The target is the phosphorylated carbohydrates phosphatase TM_1254, from Bacillota.

Target sequence: MRGAIFDVDGTLLDSMQVWWDVVVDFFKEHGVELPYEEAKEYKEMTMNESIPTIKNRLNLDLSFEELSNTFMHMGLKQYETTVPLKKGADKYLKKLHNSGIKIAIATSGYEELCKTAFTRLGVWNYIDACAFSSEVGVNKSNPDVYLLAAKRIGIPPEECTVFEDITTGIGGAKKGGFSTCAIFDETNADETDALKQLSDHYITGWEELL

Starting antibody Fv, numbered sequentially along each chain: VH: QVQLQESGPGLVKPSETLSLTCTVSGFPIDLYALHWVRQAPGKGLEWLGVILVFGKTKYNTPFTSRLTISVDTSKNQFSLKLSSVTAADTAVYYCARQEGQAFDHWGQGTLVTVSS VL: EIVLTQSPDFQSVTPKEKVTITCRASQSVFLSFHWYQQKPDQSPKLLIKHFFRLESGIPSRFSGSGSGTDFTLTINSLEAEDAATYYCQQSLEYPWTFGQGTKLEIK

Computed backbone of the complex, before any changes:
């Protein structure tokens, strides 16, 4: 392995927690401490699925779009301030960097959020290149974003490993001729068997590779 | 220094093909999505299309039958061909580089007049 | 196709005043929304990415905000050099589209 290509959300960043924190903080701002069992229900819902329930629960006179925007802004703020790395991600990135392995990011996310979060977390200097799905015009079921990442670090796909937490991304990477390593994320636990079958390697956390 | 510069004929006759070239420097041309945008005199900006990093193209709906965008990496150039032009195609034509989701660098623009 | 509608089309402004330009998208575009400045006889210049992020080298008097479909560009203390046409742009889906433009002129 001469190159390592990482997904961001659910792979390097423990950012799936952002939705939970947004919901809890929003209820607090409206004077409601959610009981644990009610709060747990939102953890299993998307933002769009949650909005009608939250509107009803708090008796809000806000549009779907107004509430969606509020939640998106709250989520973006967390990337700037609080979103952590997954446990051991910093140590693994440092290990790869010190070994001379080139490191790239391939994400459907936004450049400014990745850069802001990784700079705050002290790992931006390990990242040799970034690739964003918007630059290739197709989603991660296609290999294009991973191929762009590999090209930017100057390492051929067959000498790179793609690290992902979802079957769509692993599938896209395989189409590009990459070695694949899936990492567990709680929000994708239902895909665990598929990820183990599809991927060359499967890990439950970055500490397994230290 | 990132630079883009449009070149081509400033006058094109109706029914002919408008052909422009954008020469780039200061960045690897094959690592960026590259766009064409035009602006008719006294009018707003109109997105024409893009050539994506691996050669796929997307064109604005009115131009799908007339527009071709291509890249020549050996010359650090990408080009626009717009066939069957009319006076409505008179505009300043800009090339632009995509960084993330926005146009971070633009060429200076070149005026193309379609007239007999 | 996502339509961006700017308001106003034209505004005559006095230096040091606060100026507000709006852009409404026909559907939510989230962070896929940007502002450009075009001075007379110049190329457009990226001003704000992702509706709120000032591009490097842009004066702090410029700011952006948004609410999914409704976006605002604010100039808190207008300078004479800010006389230009301002365009919003969406990058959520092809075809990428611009607003019709808002022209600011000095009184």

Every structure here, and every rise, fall or lack of change in binding, is computed rather than measured.

## Round 1: Heavy position 53

We begin with heavy Val53Arg, in CDR-H2, and computed binding goes down sharply. The valine rests against target Leu148, whereas the arginine variant cannot be placed reliably on the target. A long, charged side chain probably fits poorly beside that hydrophobic residue. The starting antibody remains our working design.

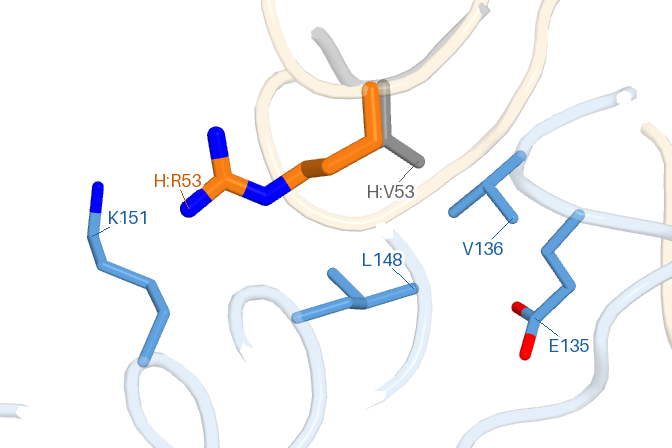
Heavy Val53Arg is shown with the old side chain in gray, the new one in orange, and target Glu135, Val136, Leu148 and Lys151 in blue. Here and below, any dashes link polar atoms that lie close in one sampled model; the text goes by what most predictions agree on, which may be fewer bonds.

## Round 2: Across both chains

With heavy Leu31Asp + heavy Val53Met + light Leu31Val + light Phe51His, computed binding goes down. In CDR-H1, the aspartate trades packing for salt bridges with target Lys151 and Arg152, and the methionine adds contacts with target Glu135 and Val136. But light position 31 lets go of target Tyr110, and light position 51 loses target His73. These losses may outweigh the gains, though we cannot separate the four effects. We keep none of them.

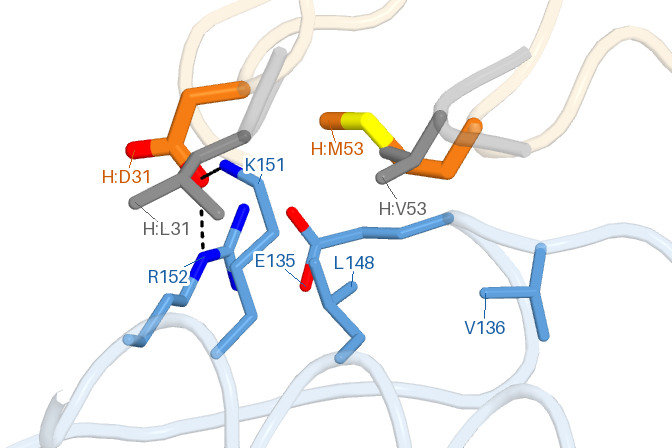
Heavy Leu31Asp + Val53Met appear with target Glu135, Val136, Leu148, Lys151 and Arg152.

## Round 3: CDR-H3 and CDR-L1

Next comes heavy Gln98Asn + heavy Glu99Lys + heavy Gln101Trp + light Phe30Asn, which sends computed binding far down. In the working design, heavy Gln98 hydrogen-bonds to the backbone of target Ser134, heavy Gln101 lies against target Tyr110 and Ser134, and light Phe30 meets target Met72. The lysine might have relieved repulsion between heavy Glu99 and target Glu111, but there is no trustworthy model of this complex to inspect. We discard the set.

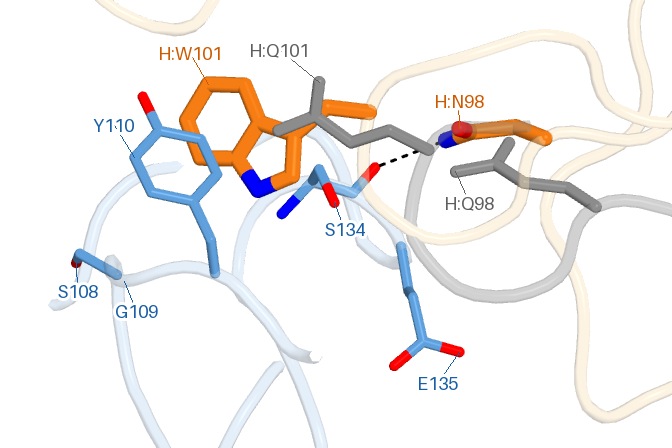
Heavy Gln98Asn + Gln101Trp are drawn with target Gly109, Tyr110, Ser134 and Glu135.

## Round 4: A shorter amide

Heavy Gln101Asn leaves computed binding about level. One methylene shorter, the asparagine only grazes target Tyr110 and Ser134, which suggests that the glutamine's packing there contributes little. The working design keeps glutamine.

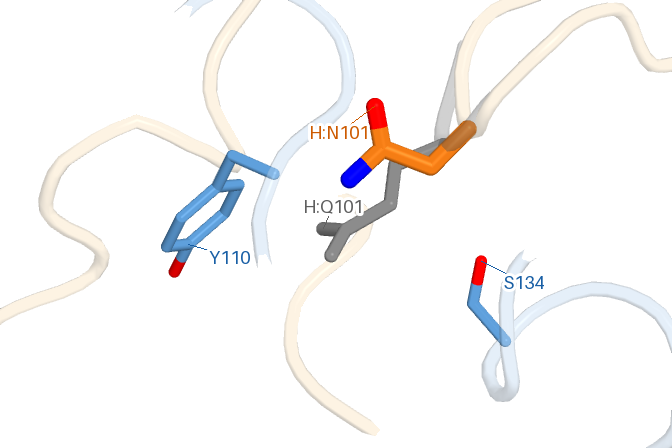
Heavy Gln101Asn sits beside target Tyr110 and Ser134.

## Round 5: CDR-H2 and CDR-H3

Computed binding hardly moves with heavy Leu52Phe + Phe54Val + Lys56Arg + Glu99Asp. Heavy Phe52 adds target Glu135 to that position's contacts, and heavy Arg56 engages target Val138, Asn142 and Asp144. However, shrinking heavy Phe54 gives up target Val136, Leu147 and Leu148, while heavy Asp99 merely exchanges one acidic neighbor for another. Gains and losses may be cancelling, and the set is not adopted.

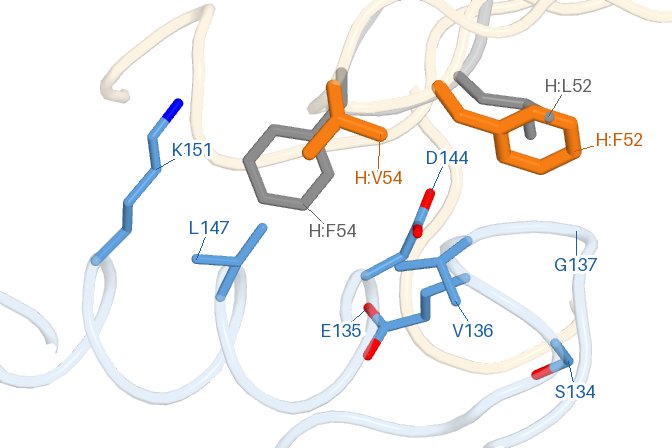
Heavy Leu52Phe + Phe54Val are shown among target Glu135, Val136, Gly137, Asp144 and Leu147.

## Round 6: Heavy position 52

Now we take heavy Leu52Phe alone, and computed binding goes up. Leucine touches target Val136 and Gly137, and phenylalanine extends that coverage to Glu135. Its broad, flat ring seems to suit this stretch, where a target helix gives way to a loop. Nearby, heavy Lys56 settles against target Val138, although heavy Phe54 loses target Val136. The substitution enters the working design.

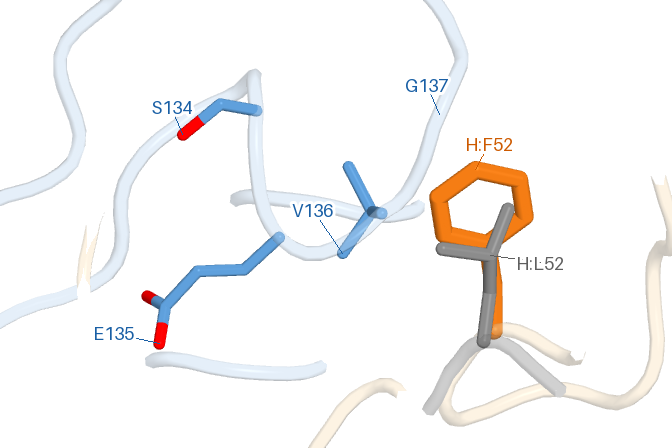
Heavy Leu52Phe faces target Ser134, Glu135, Val136 and Gly137.

## Round 7: A pair in CDR-H2

Heavy Val53Ala + Lys56Arg takes computed binding up again. The alanine largely withdraws from target Leu148, while the arginine preserves the lysine's packing with target Val138 and its salt bridge to target Asp144. Elsewhere, heavy Lys58 reaches target Gly137 and light Phe30 reaches target Leu76. Arginine may pair better with the carboxylate, or alanine may give the loop room to settle, but the contacts do not decide this. We carry both forward.

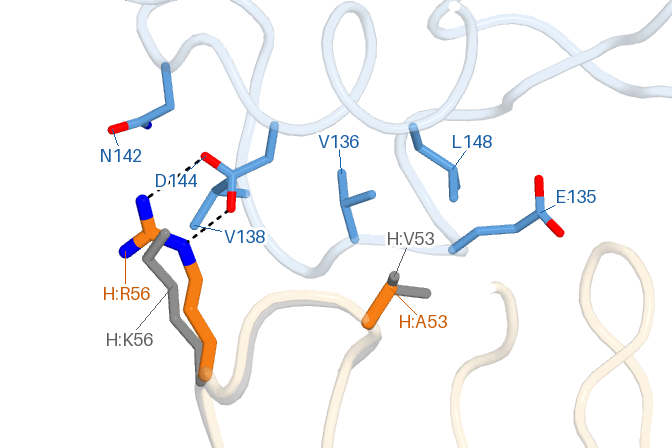
Heavy Val53Ala + Lys56Arg appear with target Val138, Asn142, Asp144 and Leu148.

## Round 8: Rings and charges

For heavy Leu31Phe + heavy Tyr32Arg + heavy Phe52Trp + light Leu31Glu, computed binding goes down steeply. Both new aromatic residues keep their predecessors' partners, so the charges are the more obvious suspects. Heavy Arg32 puts a positive charge near target Arg152, and light Glu31 abandons the leucine's packing with target Tyr110 and Leu113. The bulkier rings could also contribute. Our working design stays as it is.

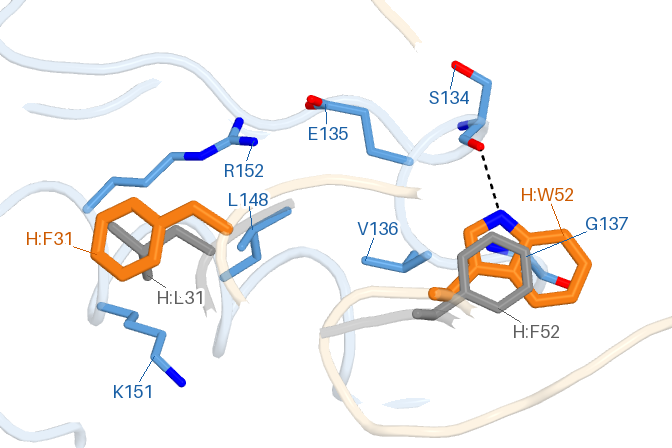
Heavy Leu31Phe + Phe52Trp are drawn with target Glu135, Val136, Gly137, Lys151 and Arg152.

## Round 9: CDR-H3 meets CDR-L1

Computed binding goes down with heavy Gln101Tyr + light Ser32Val. The tyrosine retains the glutamine's contacts and adds a hydrogen bond to the backbone of target Gly109. The valine, lacking a hydroxyl, replaces a hydrogen bond to target Tyr110 with simple packing, and light Gly66 loses its backbone hydrogen bond to target His73. Those polar losses could explain the decline. Neither substitution is kept.

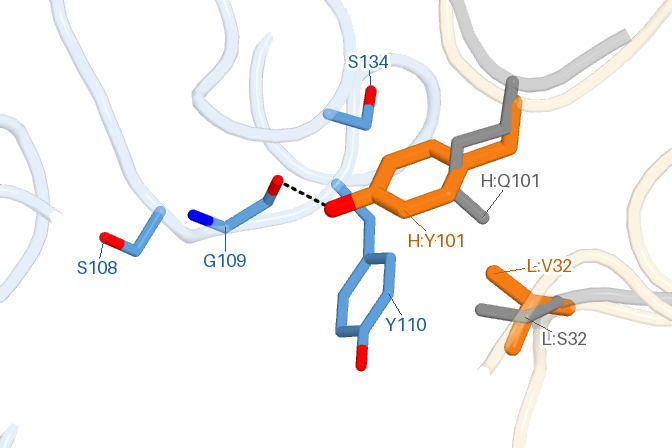
Heavy Gln101Tyr + light Ser32Val lie near target Ser108, Gly109, Tyr110 and Ser134.

## Round 10: A branched side chain

Heavy Phe52Ile drives computed binding down a long way. Where the ring spans target Glu135, Val136 and Gly137, isoleucine reaches only Val136, and heavy Lys58 also loses target Gly137. Together with round 6, this suggests that hydrophobicity alone is insufficient and that the ring's shape and reach matter. Phenylalanine stays.

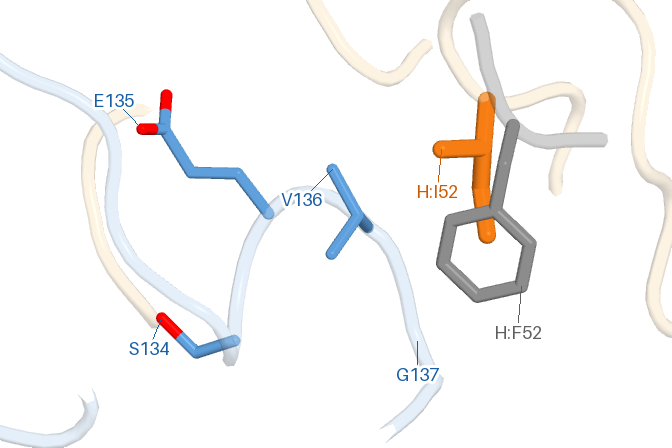
Heavy Phe52Ile is shown against target Ser134, Glu135, Val136 and Gly137.

## Round 11: Charge at heavy position 30

When we make heavy Asp30Lys, in CDR-H1, computed binding goes down sharply. The aspartate forms a salt bridge with target Lys151, which the new lysine scarcely reaches. Replacing an attractive pair with two positive charges is the likely cost, and we retain the aspartate.

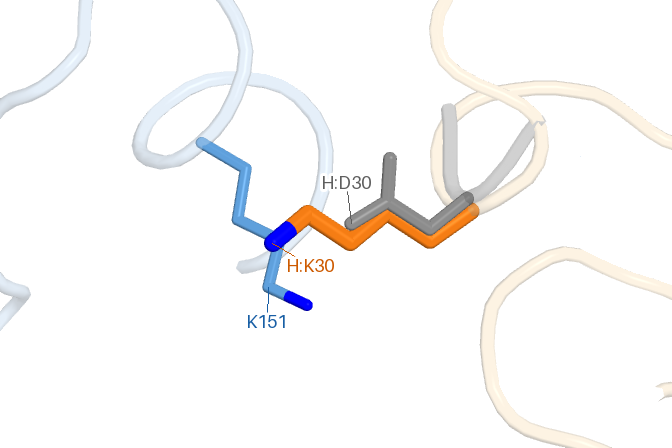
Heavy Asp30Lys appears beside target Lys151.

## Round 12: Heavy positions 58 and 99

After heavy Lys58Gln + Glu99Asp, computed binding is essentially unchanged. The glutamine loses the lysine's contact with target Gly137, and the acid at heavy position 99 now neighbors target Glu135 instead of Glu111. The lost contact may be minor, and the repulsion seems only to move. We leave the pair behind.

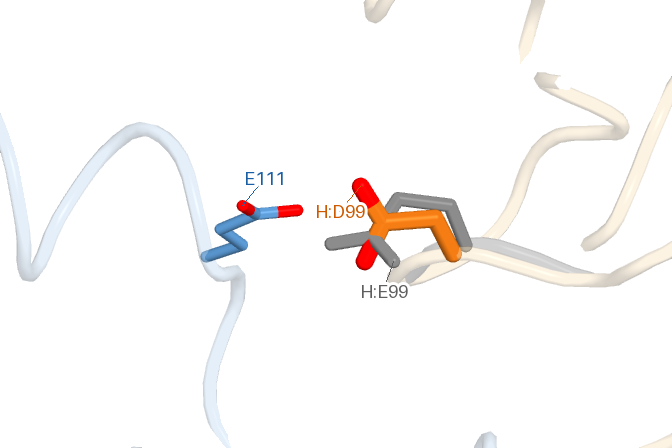
Heavy Glu99Asp is drawn with target Glu111.

## Round 13: CDR-H1 and CDR-H3

With heavy Leu31Glu + Gly100Ala + Gln101Glu + Ala102Tyr, computed binding goes up. Where glycine only brushes the surface, heavy Ala100 presses against target Glu111 and Phe132 and makes a backbone hydrogen bond to target Ser134. Heavy position 102, previously without a stable partner, now lies against target Glu111 and hydrogen-bonds to it.

Meanwhile, heavy Glu31 keeps the leucine's contacts, and heavy Glu101 loosens from target Tyr110 and Ser134. The new CDR-H3 contacts are a plausible source of the gain, although no substitution is isolated. All four join the working design.

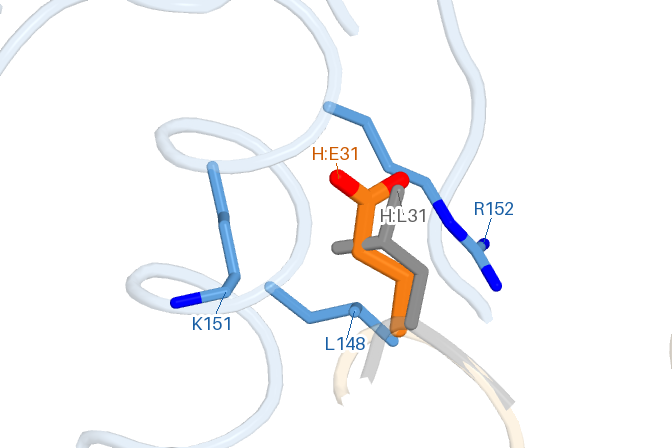
Heavy Leu31Glu is shown with target Leu148, Lys151 and Arg152.

## Round 14: Charge at heavy position 31

Computed binding holds about steady with heavy Glu31Lys. Either residue lies along target Lys151 and Arg152 and hydrogen-bonds through its backbone to Arg152; the lysine adds a bond to the backbone of target Lys151. Charge appears to matter much less here than at neighboring heavy position 30. We keep the glutamate.

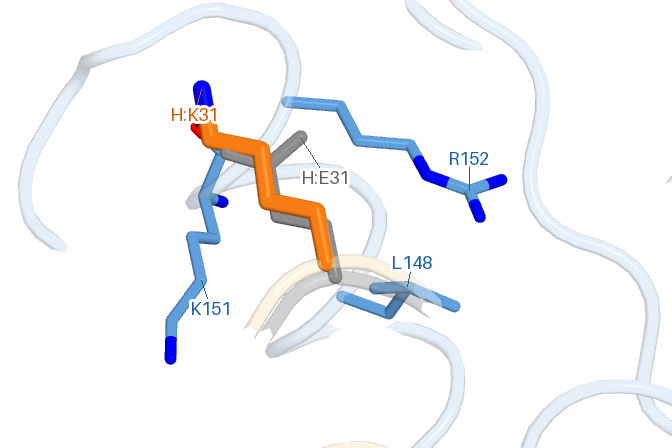
Heavy Glu31Lys appears alongside target Leu148, Lys151 and Arg152.

## What the predictions favor

The best design is the one from round 13, with a confidently predicted interface and computed binding far above the start. It carries heavy Leu31Glu + Leu52Phe + Val53Ala + Lys56Arg + Gly100Ala + Gln101Glu + Ala102Tyr, with the light chain unchanged.

Final sequence: VH: QVQLQESGPGLVKPSETLSLTCTVSGFPIDEYALHWVRQAPGKGLEWLGVIFAFGRTKYNTPFTSRLTISVDTSKNQFSLKLSSVTAADTAVYYCARQEAEYFDHWGQGTLVTVSS VL: EIVLTQSPDFQSVTPKEKVTITCRASQSVFLSFHWYQQKPDQSPKLLIKHFFRLESGIPSRFSGSGSGTDFTLTINSLEAEDAATYYCQQSLEYPWTFGQGTKLEIK

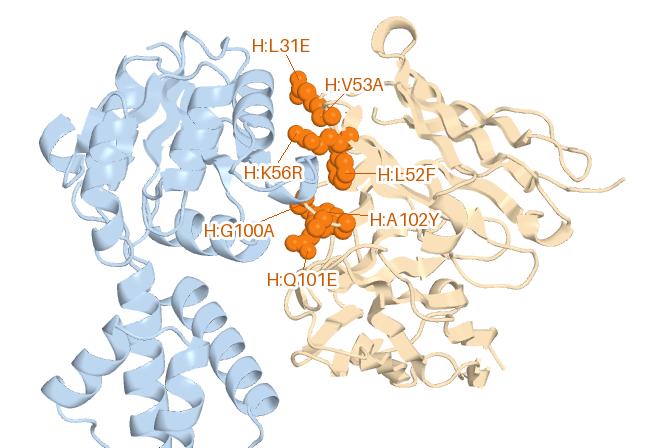
The whole final complex shows the target in pale blue, the binder in pale orange, and side chains that differ from the start as orange spheres.

The predictions most clearly favor an acid at heavy position 30, paired with target Lys151, and phenylalanine at heavy position 52, covering target Glu135 through Gly137. With evidence only from combinations, they also favor a small heavy Ala53, heavy Arg56 bridging to target Asp144, and a compact heavy Ala100 with a hydrogen-bonding heavy Tyr102 at target Glu111.

The hydrophobic contacts of heavy Phe54, light Leu31 and light Phe51 look worth preserving, as does the hydroxyl of light Ser32, though none is tested alone. Heavy position 31 accepts either charge, and heavy position 101 tolerates a shorter amide. The predictions argue against lysine at heavy position 30, isoleucine at heavy position 52, arginine at heavy position 53 and, more tentatively, a positive charge at heavy position 32 beside target Arg152.